The starting design was a 91-residue helical minibinder, set against a cupin type-2 domain-containing protein from an unclassified Pseudogymnoascus. All structures and outcomes here reflect how a computer model saw the interface, and none was measured in a lab.

Target sequence: MASALKKVAPGPREEVTPIFQYELKNCPGMTIVGARVDYPAGGFTPPHRHGGAQVVAMVTEGGILSGMNDNPPELYSEGQSFVEMPGCHHTVGQNNSQTEKAKAIVIYVVQTEVVKSGFHNLMVLDEGWE

Starting design: MTKRQKKIKKSIESIYEQLDDIIEKYGDDADPDMQRNLRLAVFHYHRLDKGELSDKSAEKVIKIAQELLKEIKKSAKKIKKRYKKIGKKPN

The binder's first helix lay along the target's short N-terminal helix, with Tyr16, Asp20, Ile23 and Glu24 meeting the target's Ser3 to Val8. The second helix ran across the middle of the site, reaching target Leu5, Val8 to Pro10, Pro47, Asp70, Thr91, Val92, Asn96 and Gln98. The third helix rested against the target loop carrying Asp70 and Pro72. Each trial edited the best design so far, called the template, and was compared with it.

Trial 1 was p.Arg47Tyr, in the second helix, where the arginine formed a salt bridge with target Asp70 and lay against Thr91. The variant was predicted to lose affinity for the target. The tyrosine kept the Thr91 contact and both touched and hydrogen-bonded to target His89, but the salt bridge was gone. A neutral ring was probably a poor substitute for a positive charge beside Asp70.

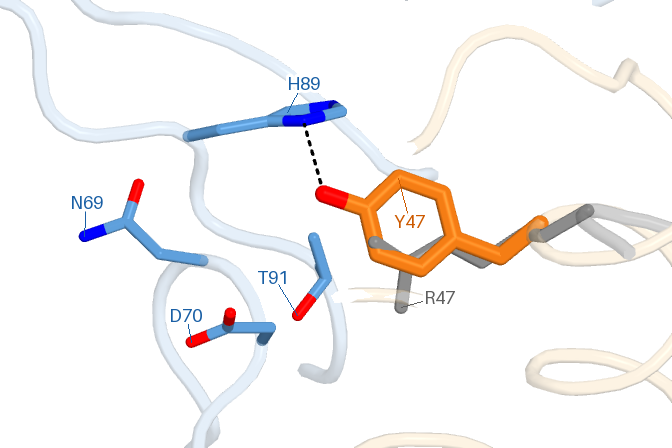
The p.Arg47Tyr edit near target Asn69, Asp70, His89 and Thr91, with the old side chain gray, the new one orange and target residues blue, as in all close-ups. Each close-up shows one of several predicted models, with close polar atoms joined by dashes; the text counts only contacts that most of the models share.

Trial 2 made p.Phe43Leu, one turn earlier, where the ring rested on target Pro47 and Thr91. The computed result was tighter binding. Leucine stayed on Pro47 and gave up Thr91, so added contact did not explain the gain. A smaller, more flexible hydrophobic group may have let the helix settle more comfortably. The edit joined the template.

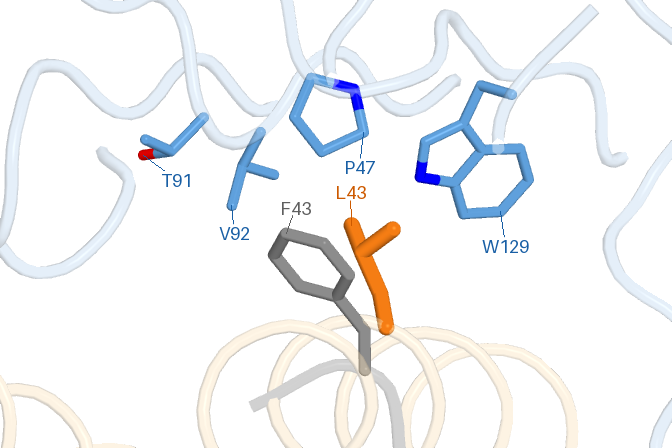
The p.Phe43Leu edit with target Pro47, Thr91, Val92 and Trp129.

Trial 3, p.Leu38Met, replaced a second-helix leucine that touched target Val8. In the model, the binder appeared no better or worse at binding. Methionine made the same contact, which suggested that either nonpolar chain could cover this valine. The template kept leucine.

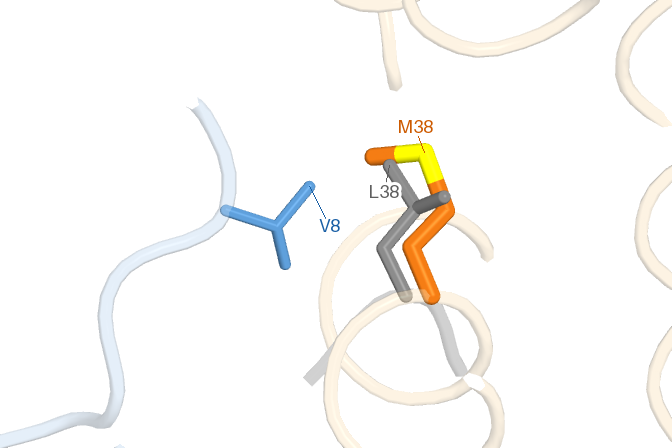
The p.Leu38Met edit beside target Val8.

Trial 4 took p.Val61His into the third helix, where the valine sat against target Asp70. The edit weakened predicted binding. Histidine hydrogen-bonded to the Asp70 backbone and touched Pro72, and the binder gained contacts with target Leu65 and Pro73. However, binder Ser57 and Lys60 came away from Asp70, and Leu43 left target Pro47. The larger ring seemed to shift the binder at the expense of its existing fit.

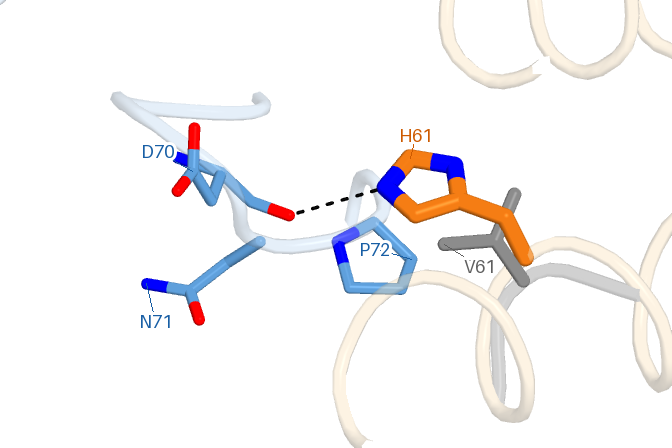
The p.Val61His edit with target Asp70, Asn71 and Pro72, the old binder overlaid on the new pose.

Trial 5 was p.Ile64Leu, further along that helix, at a residue leaning on target Pro72. In short, binding was likely worse. Leucine still met Pro72 and also reached Asn71, so the contacts offered no clear cause. Isoleucine's branch close to the backbone may simply have fitted better here.

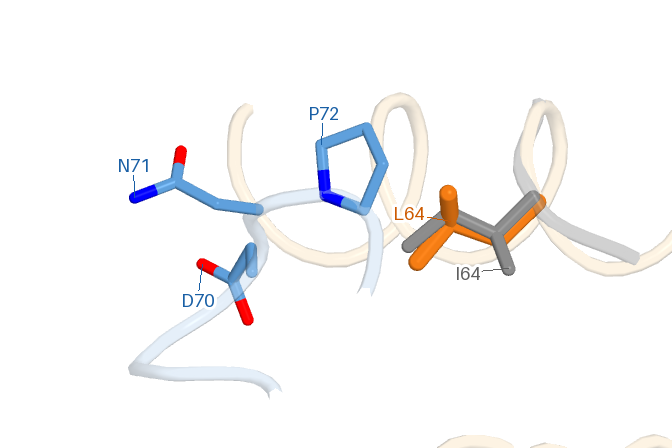
The p.Ile64Leu edit with target Asp70, Asn71 and Pro72.

Trial 6, p.Pro32Gln, changed a proline near the start of the second helix that touched target Gln98. The variant was expected to keep the template's affinity. Glutamine retained that contact and added packing and a hydrogen bond with target Thr99. Such a bond at the rim may be worth little, since water can satisfy the same groups. Proline stayed.

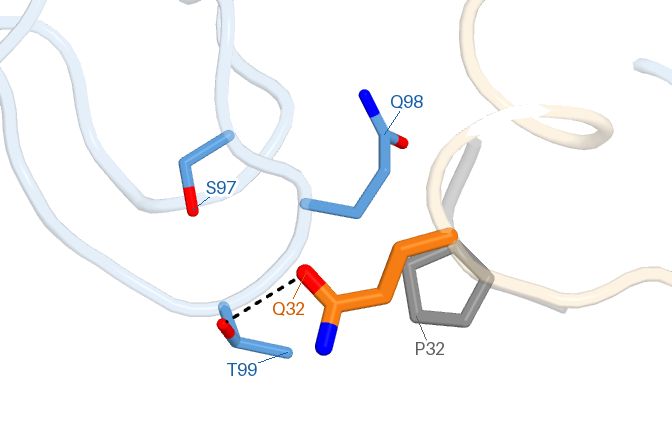
The p.Pro32Gln edit with target Ser97, Gln98 and Thr99.

Trial 7 made p.Lys50Phe at the far end of the second helix, where lysine hydrogen-bonded to the backbone of target Glu127. Computed binding was essentially unaltered. Phenylalanine found no lasting partner. Binder Leu43 picked up target Phe44, while other contacts lapsed, including the salt bridge from binder Glu24 to target Lys7. The Glu127 bond appeared dispensable, though the edit was not adopted.

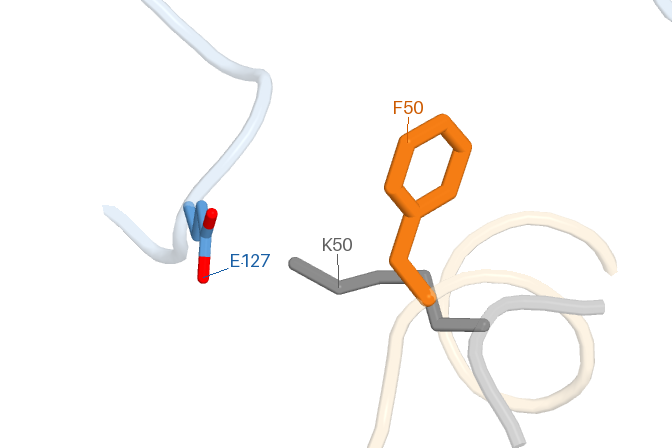
The p.Lys50Phe edit near target Glu127.

Trial 8 was p.Arg39Lys, in the middle of the second helix. The arginine lay over target Val8 and Pro10 and hydrogen-bonded to the Ala9 backbone. In this model, the edit appeared to make the binder better at binding the target. Lysine stayed on Pro10 but hydrogen-bonded instead to the backbone of target Gly42 and to Gln98. Its compact amino group may have fitted between these loops better than arginine's broad, flat tip, while keeping the charge. The template now carried p.Phe43Leu+p.Arg39Lys.

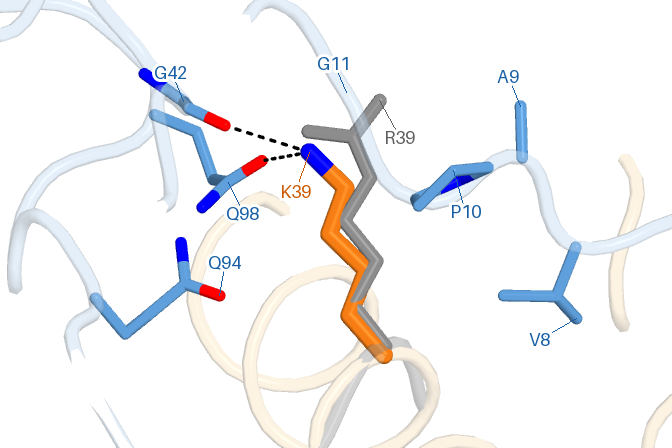
The p.Arg39Lys edit among target Val8, Ala9, Pro10, Gly11, Gly42, Gln94 and Gln98.

Trial 9, p.Asp20Glu, lengthened a first-helix side chain that touched target Ala2 and Ala4 and hydrogen-bonded to the backbone of Ser3, Ala4 and Leu5. The edit left predicted binding unchanged. Glutamate kept the Ala4 backbone bond, hydrogen-bonded to Ser3 and lay along Ser3 to Leu5. The start of a helix exposes backbone NH groups that suit a carboxylate, and either acid could apparently cap it. Aspartate was retained.

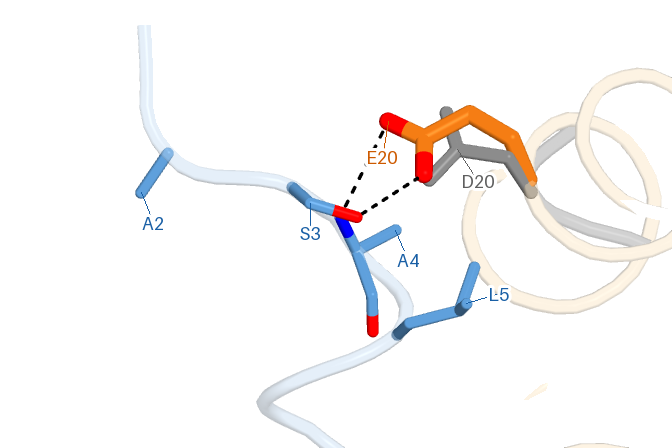
The p.Asp20Glu edit with target Ala2, Ser3, Ala4 and Leu5.

Trial 10 made p.Arg36Gln in the second helix. The arginine stretched across target Leu65, Asn96 and Gln98, hydrogen-bonding to the Asn96 backbone. The verdict was likely worse binding. Glutamine kept Leu65 and hydrogen-bonded to target Gln94, Gln98 and the Asn95 backbone, but no longer met Asn96. The new bonds presumably could not make up for arginine's reach or charge.

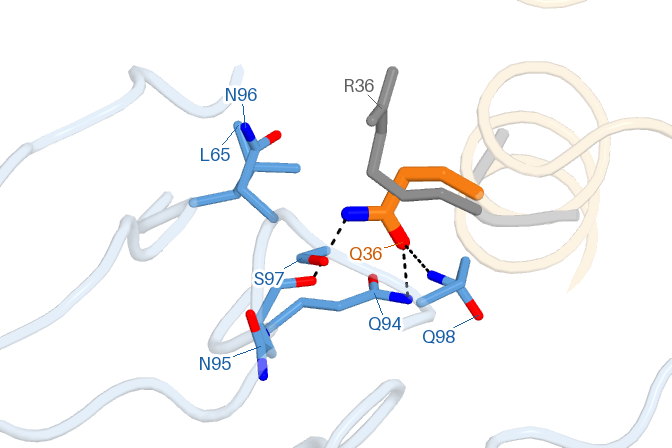
The p.Arg36Gln edit with target Leu65 and Gln94 through Gln98.

Trial 11 was p.Ser57Tyr, at a third-helix serine that hydrogen-bonded to target Asp70. The variant was predicted to lose a great deal of affinity. Tyrosine merely leaned on Asp70, and binder Arg47 lost its salt bridge to that residue, although binder Lys60 formed one instead. The bulky ring probably crowded the polar arrangement around the aspartate. As in trial 1, a setback accompanied the loss of the Arg47 bridge.

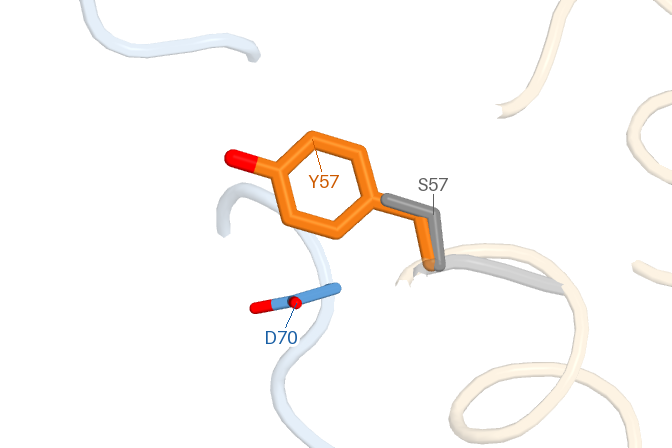
The p.Ser57Tyr edit beside target Asp70.

Trial 12, p.Leu40Asn, replaced a second-helix leucine that rested on Gln94, in a target strand. The computation gave much weaker binding. Asparagine hydrogen-bonded to Gln94, but binder Glu24, Arg36 and Lys50 lost their contacts with target Lys7, Gln98 and Glu127, respectively. With target Leu65 and Val92 nearby, a polar amide was probably ill suited to this spot, and the scattered losses suggested an effect on how the whole binder sat.

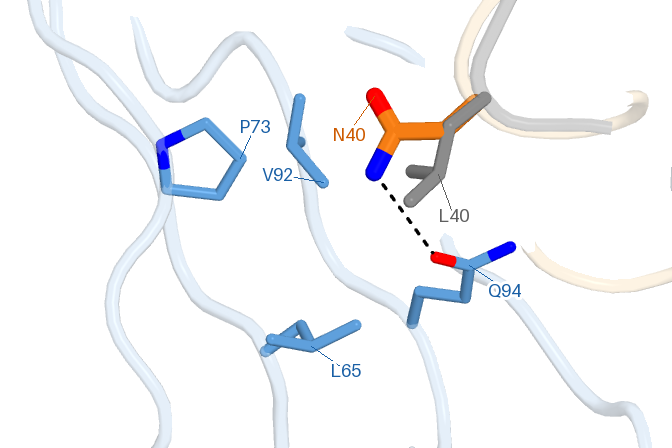
The p.Leu40Asn edit with target Leu65, Pro73, Val92 and Gln94.

Trial 13 made p.Glu13Leu, at a first-helix residue with no consistent target contact. The modelled binder came out neither better nor worse at binding. Leucine did not engage the target either, and binder Gln35 slipped off target Gln98 at no evident cost. The position seemed to lie outside the working interface, and glutamate stayed.

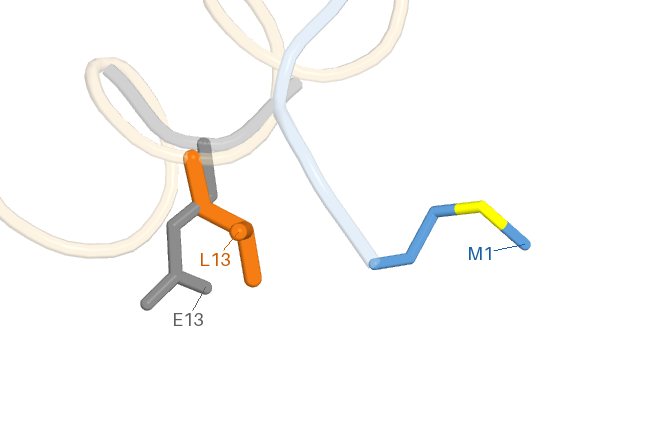
The p.Glu13Leu edit with target Met1.

Trial 14 was p.Val42Trp, where the second helix's valine nestled against target Leu5 and Val8. The edit weakened binding in the prediction. Tryptophan kept Leu5 and reached target Trp129 but lost Val8, and binder Glu24 parted from target Lys7. The indole was likely too large to sit snugly against the target's N-terminal helix.

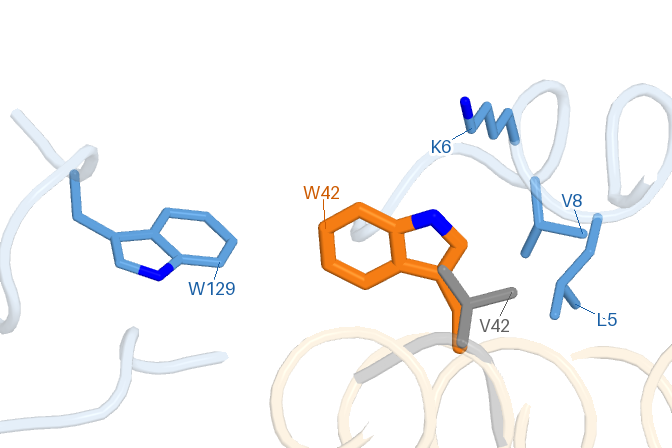
The p.Val42Trp edit with target Leu5, Lys6, Val8 and Trp129.

Trial 15, p.Leu40Tyr, returned to the leucine on target Gln94. Put briefly, binding was likely far worse. Tyrosine left Gln94 for target Leu65, Pro73 and Val92, and the same distant contacts disappeared as with asparagine. Since a small amide and a large phenol both fared badly, the site appeared to need leucine's size as well as its nonpolar character.

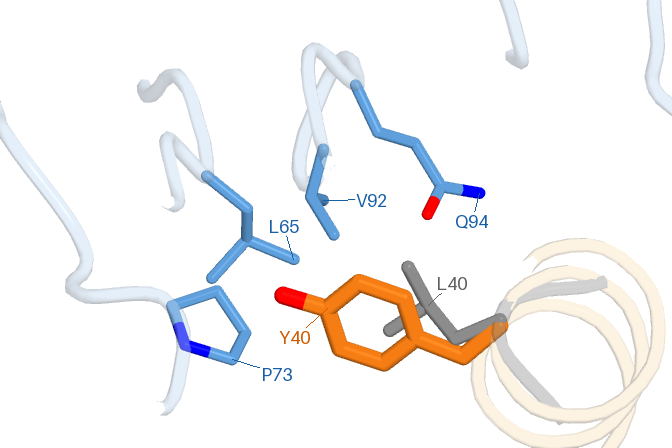
The p.Leu40Tyr edit with target Leu65, Pro73, Val92 and Gln94.

Trial 16 made p.Lys50Ile, again at the lysine bonded to the backbone of target Glu127. The variant was expected to lose affinity. Isoleucine had no stable contact. The binder gained contacts with target Ala2, Phe44 and Trp129 while losing others with Lys7, Val8 and Gln98. Phenylalanine had given up the Glu127 bond without penalty on the earlier template, so that loss alone was an unlikely cause. Isoleucine's branched shape may have disturbed the helix end, but the contacts did not settle the matter.

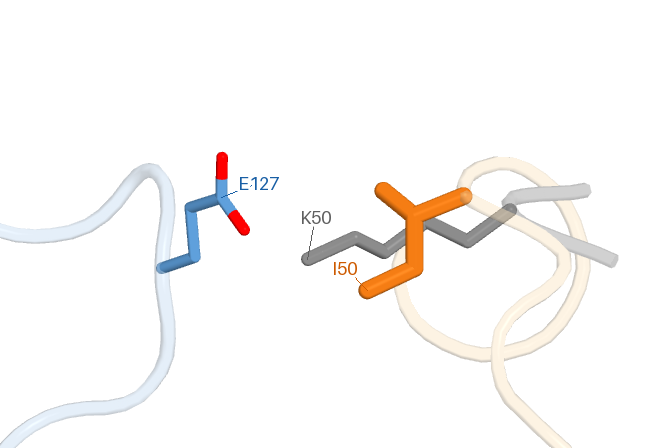
The p.Lys50Ile edit near target Glu127.

Trial 17 was p.Glu13Ala, at the first-helix glutamate that stood clear of the target. Computed binding was about the same. Alanine likewise made no regular contact, which supported the view that neither charge nor size mattered much here. The template was left as it was.

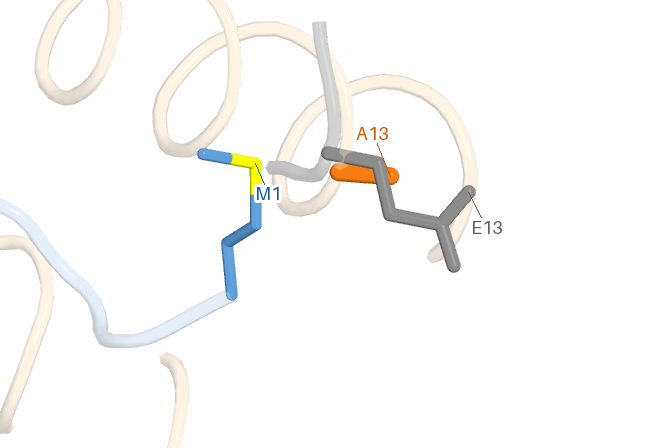
The p.Glu13Ala edit with target Met1.

The best design overall was p.Phe43Leu+p.Arg39Lys. Its predicted binding was far better than that of the starting design, and its interface was modelled with confidence.

Final design: MTKRQKKIKKSIESIYEQLDDIIEKYGDDADPDMQRNLKLAVLHYHRLDKGELSDKSAEKVIKIAQELLKEIKKSAKKIKKRYKKIGKKPN

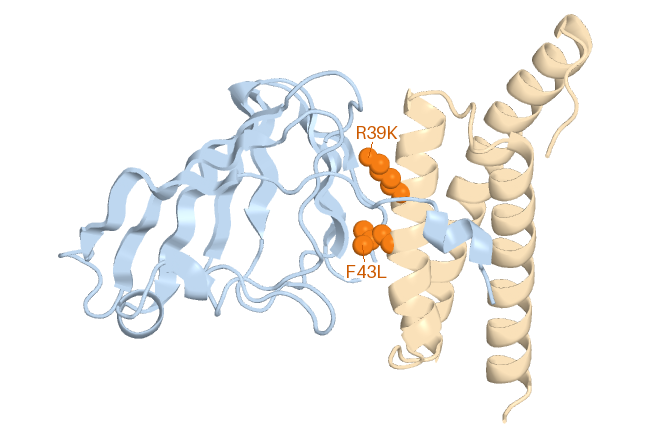
The whole final complex, with the target pale blue, the binder pale orange and the side chains that differ from the start as orange spheres.

Taken together, the predictions favored a binder whose second helix carried moderately sized aliphatic side chains: Leu40 on target Gln94, Val42 on Leu5 and Val8, Leu43 on Pro47 and Val92, and leucine or methionine at 38 on Val8. Beside these they favored long, positive side chains, with Arg36 reaching target Asn96, Lys39 bridging Gly42 and Gln98, and Arg47 paired with Asp70. The target's Asp70 to Pro72 loop was best served by the binder's small Ser57 and branched Val61 and Ile64. An acid at binder position 20 capped the target's N-terminal helix, flanked by the untested Tyr16, Ile23 and Glu24. Binder positions 13 and 32 tolerated the changes tried, while 50 accepted phenylalanine but not isoleucine.

The predictions argued against bulky rings at binder positions 40, 42, 43, 47, 57 and 61, against a polar residue at 40, and against giving up the arginine at 36 or 47. New hydrogen bonds or extra contacts did not by themselves improve predicted binding, and both gains came from a slightly smaller side chain of the same chemical character.